Student: What surface of the target does the binder cover?

Tutor: The target is an acyl carrier protein from Bacteroidota. The binder, an antibody Fv, covers a mostly helical surface where hydrophobic side chains lie beside acidic ones. Every structure and outcome here is computed, and none is measured.

Student: Here are the starting sequences.

Target: MKENEKYSQLKNIVAAYLPEDIKVDSITENSDFTGELNINSANLVDIVLDLEDAFDIRLENEDMDRMKTVGDALRIINAKLVE

Fv: VH: QVQLVESGGGVVQPGRSLRLSCAASGFTLSDYFIHWVRQAPGKGLEWVALIASSGRHTYYADSVKGRFTISRDNSKNTVYLQVNTLRAEDTALYYCARLGVLYGDKILDDDTYWGQGTLVTVSS VL: QSVLTQPPSVSAAPGQMVTISCSGSSSNSGLRGLSWYQHLPGTAPKLLIYDINKRPSGIPDRFSGSKSGTSVTLGITGLQTGDEADYYCGTALGFGSIYVFGGGTKLTVL

Folding the sequences together gives this model.
Amino acid sequence: MKENEKYSQLKNIVAAYLPEDIKVDSITENSDFTGELNINSANLVDIVLDLEDAFDIRLENEDMDRMKTVGDALRIINAKLVE
Amino acid sequence: QVQLVESGGGVVQPGRSLRLSCAASGFTLSDYFIHWVRQAPGKGLEWVALIASSGRHTYYADSVKGRFTISRDNSKNTVYLQVNTLRAEDTALYYCARLGVLYGDKILDDDTYWGQGTLVTVSS
Amino acid sequence: QSVLTQPPSVSAAPGQMVTISCSGSSSNSGLRGLSWYQHLPGTAPKLLIYDINKRPSGIPDRFSGSKSGTSVTLGITGLQTGDEADYYCGTALGFGSIYVFGGGTKLTVL
Repeated sequence: MKENEKYSQLKNIVAAYLPEDIKVDSITENSDFTGELNINSANLVDIVLDLEDAFDIRLENEDMDRMKTVGDALRIINAKLVE
Repeated sequence: QVQLVESGGGVVQPGRSLRLSCAASGFTLSDYFIHWVRQAPGKGLEWVALIASSGRHTYYADSVKGRFTISRDNSKNTVYLQVNTLRAEDTALYYCARLGVLYGDKILDDDTYWGQGTLVTVSS
Repeated sequence: QSVLTQPPSVSAAPGQMVTISCSGSSSNSGLRGLSWYQHLPGTAPKLLIYDINKRPSGIPDRFSGSKSGTSVTLGITGLQTGDEADYYCGTALGFGSIYVFGGGTKLTVL
């Protein structure tokens, strides 16, 4: 899967949890899930579960501690896919 | 005022089914994970099932897998537990609860709420 | 699968102090975010302590939590007859996964 395809799929997953006043087109790799995208704690866990399913990967608590931005998520996904 | 109210309990024969409901008020249910926890007479608390805020992810205790199904209807602000193929050991007071969510090494919710419980008695 | 072990009962006189232990496996992740619940007869369970040692608003500071190794402890000082209840530890075993409770501890205030 190409990098552009992974990023697009990641954005589509995140988009399902955005408040109505935040558009998916405004998402960048620097976008903070809780601070900028206003995603609540439960939905953040839901996003992690959706990412595991979509990319067929397993995320650990250590990965979740490091996952603050959309770019962090993409880097973690890439690392898990190499395994 | 945050409230969770369970209903649907009753006395049933073994092998029968019930549908338990958990009605939420004072908060938007679709923003939260909801658990079912039960307490059999003279026993401690036993976790039963969990449904994610999206409804796409569900988890069950081994003792109820394949017999119980958790679901949610956000238009009614309600979570359900379908309890099928009931056994005597399923006799318990069933609570729904909003418990803390673990993300990494921290809890992401310090506000927990429990309903009053609904009693299920499985008796011939 | 993981079992949280609590003593079945503890007792002390009014005004005294008591501790209740909750022990897990040797894994540190099994005790992350551990909470304590008070279950008074005829009421729903009530959160006393979350995330090992944090008190929700409205819980008096005579309730405390601490961790040492694979064991977590609830401390109750200045015991009152109204503290007579069952006490449970509980934790999630991973993100979005099963939750587990200890077996419960009955506190008697004599």

Tutor: Numbering runs sequentially along each chain. H: marks the heavy chain, L: the light chain, and target residues have no prefix.

Student: The first variant combines H:S53T, H:Y103W and H:G104L. The serine hydrogen-bonds to N43 and D46, the tyrosine contacts L44, V45 and M64, and the glycine grazes N61, M64 and D65. Is affinity preserved?

Tutor: Yes, and predicted affinity even improves, making this the working design. Threonine keeps the bonds and adds packing against A42. Tryptophan covers the same hydrophobic patch without tyrosine's bond to the M64 backbone, while leucine makes little contact. L:R32 also gains a salt bridge to D65. This variant alone cannot apportion the credit.

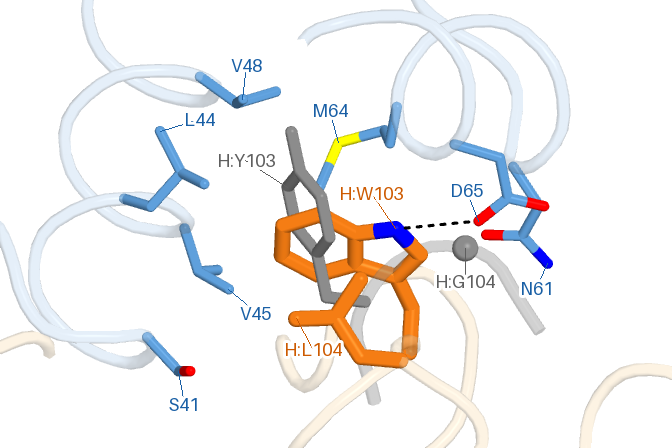
H:Y103W and H:G104L near L44, V45, M64 and D65, with old side chains gray, new ones orange and target residues blue. Each close-up shows one of several predicted models, with close polar atoms joined by dashes; some don't hold up in repeat predictions, and the text doesn't count them.

Student: Next come H:S30L, H:Y59L and H:L102K. The serine brushes N43, the tyrosine rests on L49, and the leucine has no stable contact. Does binding strengthen or weaken?

Tutor: It is predicted to weaken greatly. None of the new residues holds a contact, and L:F95 leaves E52. Uncovering L49 may contribute, but the effects are entangled.

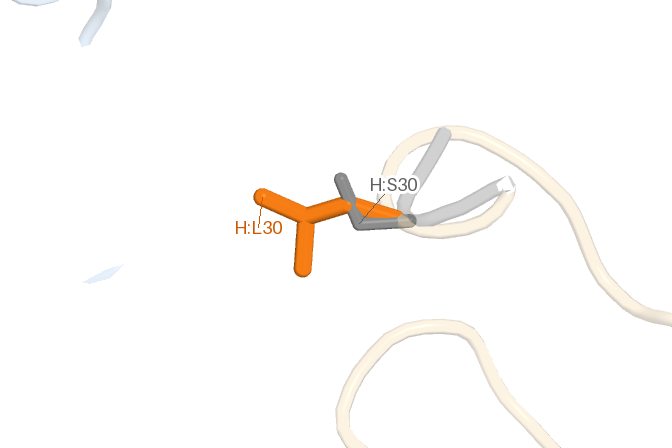
H:S30L, with no target residue near enough to draw.

Student: H:H57 lies against L49 and hydrogen-bonds to D50. Briefly, H:H57V and binding?

Tutor: It severely impairs predicted binding, and the complex cannot be modelled with confidence. Valine is shorter and cannot hydrogen-bond through its side chain, so it probably suits this mixed surface poorly.

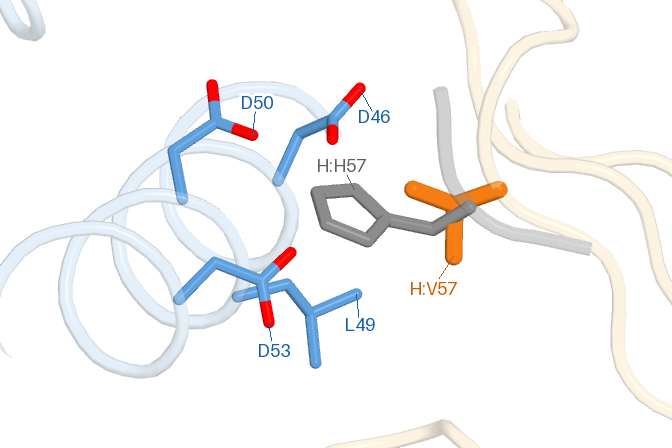
H:H57V beside D46, L49, D50 and D53.

Student: L:F95 spans V48, L49, E52, L59 and M64. Is L:F95V an upgrade or a downgrade?

Tutor: Neither; a sideways move in predicted binding, so phenylalanine stays. Valine keeps only M64, while H:V101 picks up S41. The contacts don't explain why so much packing is dispensable.

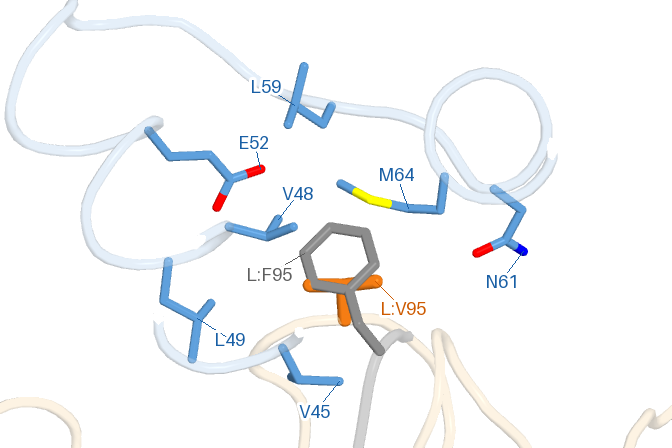
L:F95V among V48, L49, E52, L59 and M64.

Student: H:T53 touches A42 and bonds to N43 and D46. Is H:T53Y tolerated?

Tutor: No, predicted affinity falls sharply, and no reliable pose emerges. The ring is probably too large for a site that holds a small hydroxyl side chain close to the helix.

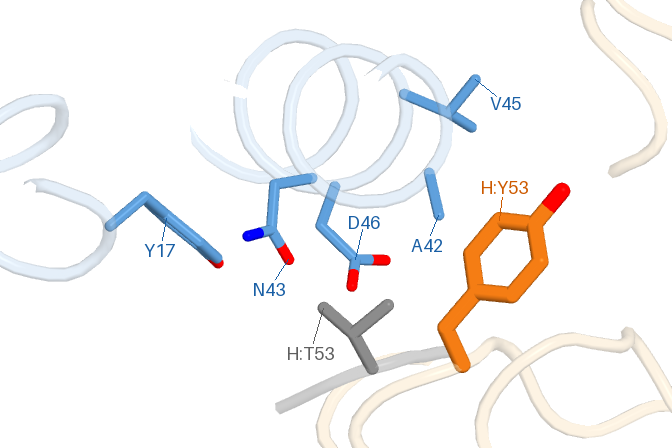
H:T53Y near A42, N43 and D46.

Student: Does H:Y59A, removing the ring that rests on L49, strengthen or weaken binding?

Tutor: It is predicted to weaken it. Alanine makes no lasting contact, and L:F95 also leaves L49, gaining N61. Leucine lost contact here too, suggesting that tyrosine's reach helps cover L49.

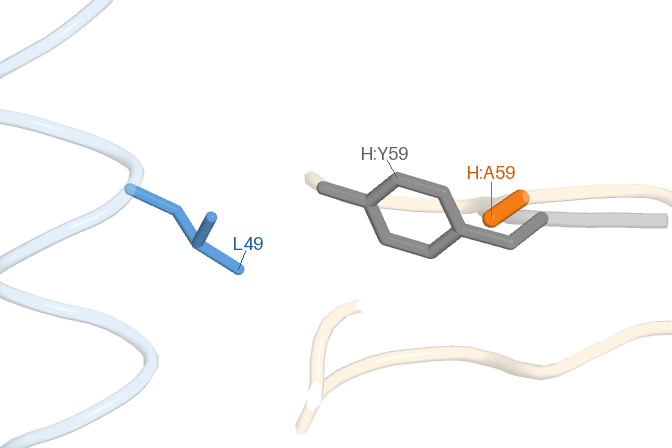
H:Y59A and the target's L49.

Student: H:A52 only grazes D46. What does H:A52S do to binding?

Tutor: It improves it in the prediction and joins the working design. Serine hydrogen-bonds to D46, and H:D31 gains a backbone bond to N40. The hydroxyl likely helps by giving the carboxylate another donor with little added bulk.

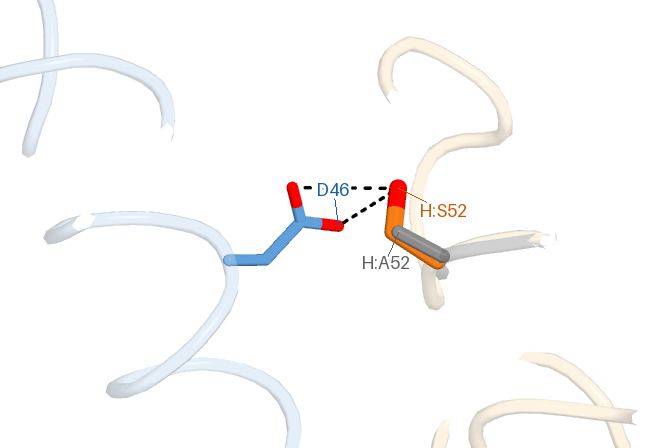
H:A52S next to D46.

Student: H:Y32 lightly touches A42. Upgrade or downgrade for H:Y32M?

Tutor: A predicted downgrade. Methionine makes no persistent contact, and the backbone bond from H:D31 to N40 disappears. The ring may help by supporting its own loop.

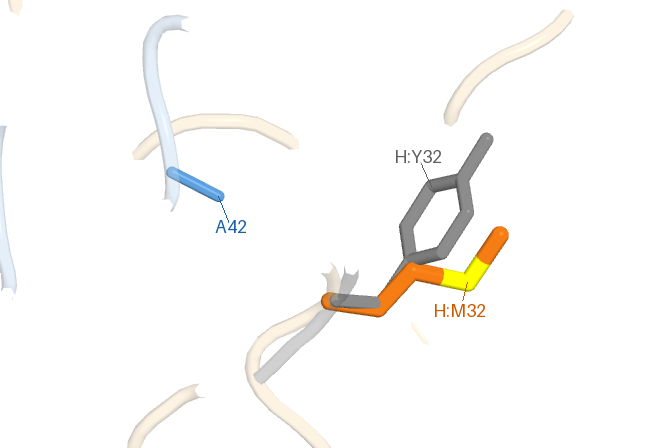
H:Y32M with A42.

Student: Now H:S54N, H:R56Y and L:G94V. The serine contacts Y17 and bonds to D46, the arginine forms a salt bridge with D50, and the glycine skims N61. Are they tolerated?

Tutor: No, much of the predicted affinity is lost. Asparagine just brushes Y17, tyrosine just brushes D50 and D53, and valine has no stable contact. H:S52 also loses its bond to D46, and H:T53 its bond to N43. Extra packing by H:W103 apparently cannot replace this polar network, though no single mutation can be blamed.

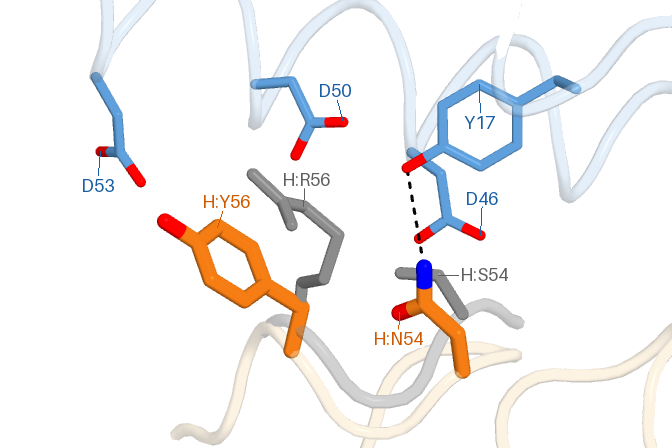
H:S54N and H:R56Y facing Y17, D46, D50 and D53.

Student: H:T53 now packs against A42 and N43, besides bonding to N43 and D46. Does reverting with H:T53S strengthen or weaken binding?

Tutor: It is predicted to weaken it. The bonds survive but the packing goes, and H:V101 leaves A42. This isolates threonine's methyl group, which seems to fill a small space that serine leaves empty and tyrosine would overfill.

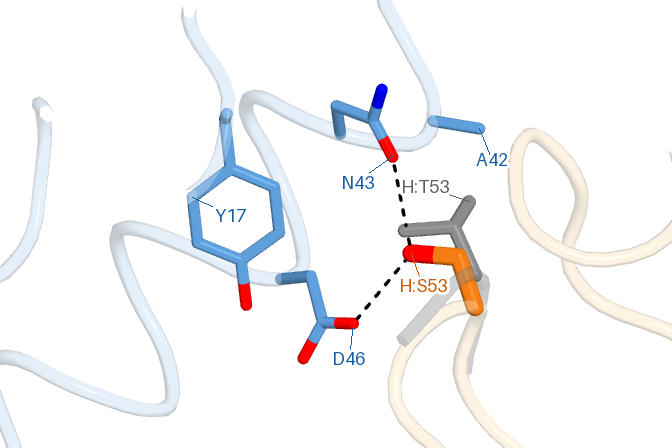
H:T53S beside A42, N43 and D46.

Student: Take that same H:T53S with H:I34M and H:W103Y. The isoleucine has no regular contact, and the tryptophan covers L44, V45 and M64. The effect on binding?

Tutor: The combination impairs predicted binding. Serine again loses packing, methionine makes no contact, tyrosine only grazes M64, and H:D31 loses its backbone bond to N40. Since H:T53S is costly alone, this doesn't establish tryptophan's advantage.

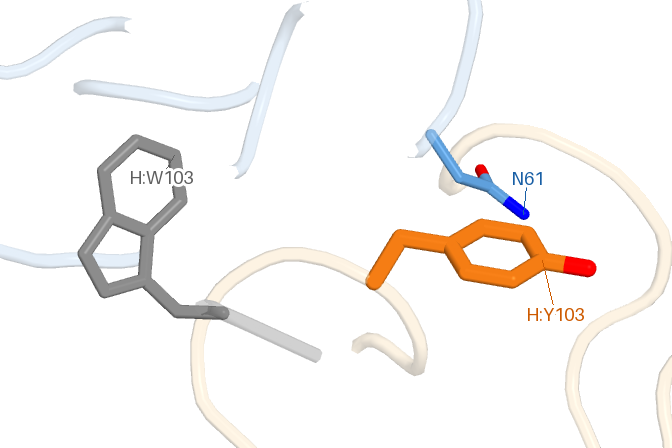
H:W103Y near N61, with the old binder laid onto the new pose.

Student: L:G96 has no steady hold on the target. Is L:G96R an upgrade or a downgrade?

Tutor: A predicted upgrade, and it is carried forward. Arginine lies against L49, forms a salt bridge with E52 and hydrogen-bonds to the L59 backbone, while L:F95 gains a backbone bond to N61. Its long stem and charged tip seem to suit this surface enough to outweigh repulsion from nearby R58.

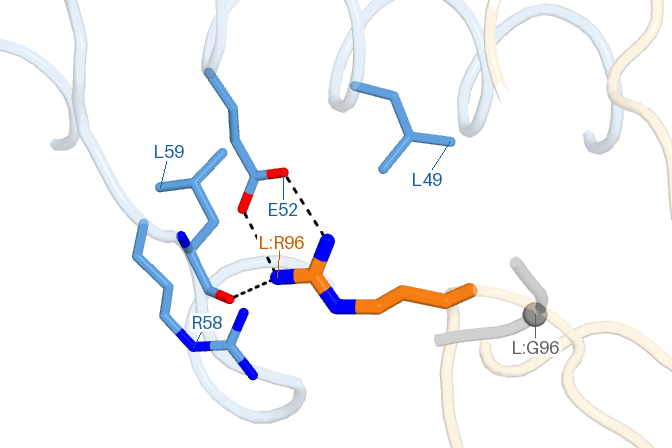
L:G96R among L49, E52, R58 and L59.

Student: Consider H:W103T, L:R32N and L:R96W. H:W103 now touches N61 and bonds to D65, L:R32 pairs with D65, and L:R96 has the contacts you just described. Does affinity survive?

Tutor: No, it drops steeply in the prediction. Threonine and asparagine lose contact, and the new tryptophan settles against V45. Losing the salt bridges to E52 and D65 is a plausible cause, but the contributions aren't separated.

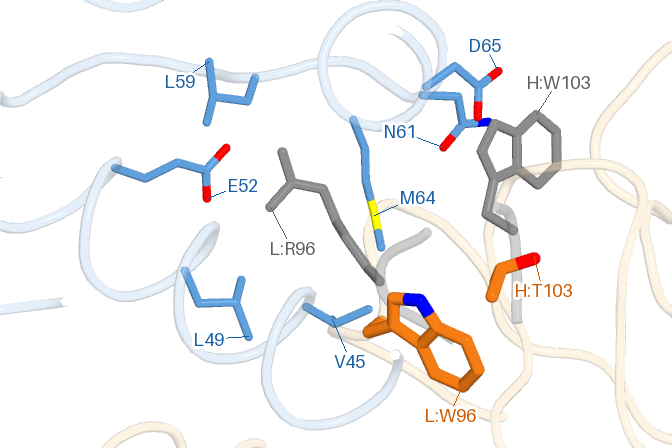
L:R96W and H:W103T with V45, L49, E52, N61 and D65.

Student: Does L:R96M alone, replacing the partner of L49, E52 and L59, strengthen or weaken binding?

Tutor: It is predicted to weaken it greatly. Methionine contacts V45 instead, and L:F95 loses its backbone bond to N61. A long hydrophobic chain appears insufficient without arginine's charged, hydrogen-bonding tip.

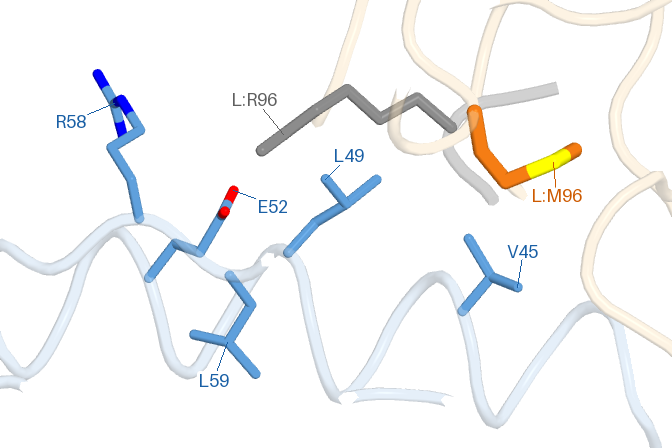
L:R96M near V45, L49, E52, R58 and L59.

Student: H:S52 hydrogen-bonds to D46. Briefly, H:S52R and binding?

Tutor: It badly impairs predicted binding. Arginine forms a salt bridge with D46, bonds to the A42 backbone and packs against V45, D46 and L49. Yet H:F33 loses V45, H:T53 stops packing against N43, and H:D31 loses its backbone bond to N40. Its bulk probably displaces neighbors that alanine and serine leave in place.

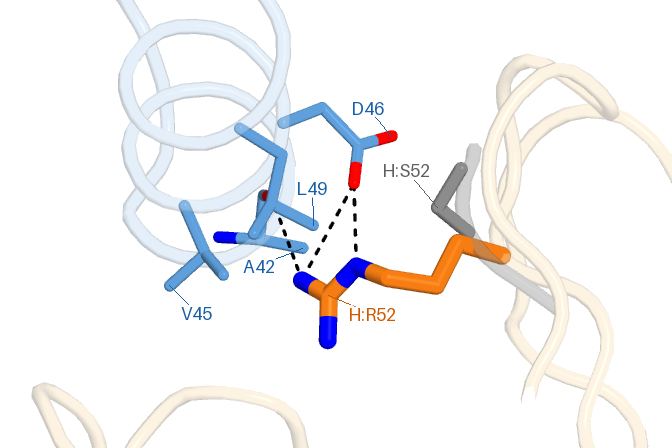
H:S52R among A42, V45, D46 and L49.

Student: Which design comes out best?

Tutor: The one carrying H:A52S, H:S53T, H:Y103W, H:G104L and L:G96R. Its predicted binding is far better than the start's, and its interface is modelled with confidence.

Final design: VH: QVQLVESGGGVVQPGRSLRLSCAASGFTLSDYFIHWVRQAPGKGLEWVALISTSGRHTYYADSVKGRFTISRDNSKNTVYLQVNTLRAEDTALYYCARLGVLWLDKILDDDTYWGQGTLVTVSS VL: QSVLTQPPSVSAAPGQMVTISCSGSSSNSGLRGLSWYQHLPGTAPKLLIYDINKRPSGIPDRFSGSKSGTSVTLGITGLQTGDEADYYCGTALGFRSIYVFGGGTKLTVL

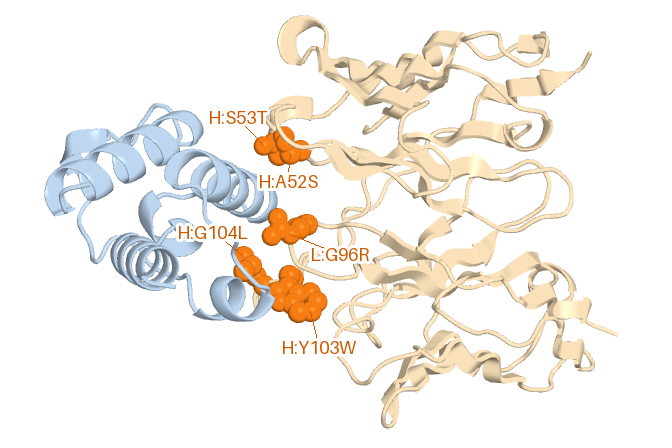
The whole final complex, with the target pale blue, the binder pale orange and changed side chains as orange spheres.

Student: So what does this target want from a binder?

Tutor: The predictions favor small hydroxyl side chains around D46: serine at H:52 and threonine at H:53, alongside the original H:S54. They favor H:H57 where L49 meets D50, tyrosine at H:59 and H:32, and arginine at L:96, reaching E52 and the L59 backbone.

H:R56 and L:R32 pair with D50 and D65, H:W103 bonds to D65, and H:L104 ends up covering L44 and M64, although none was changed alone. L:95 accepts phenylalanine or valine.

The predictions argue against bulk at H:52 or H:53, even with a complementary charge, and against trading H:H57 or L:R96 for a purely hydrophobic side chain.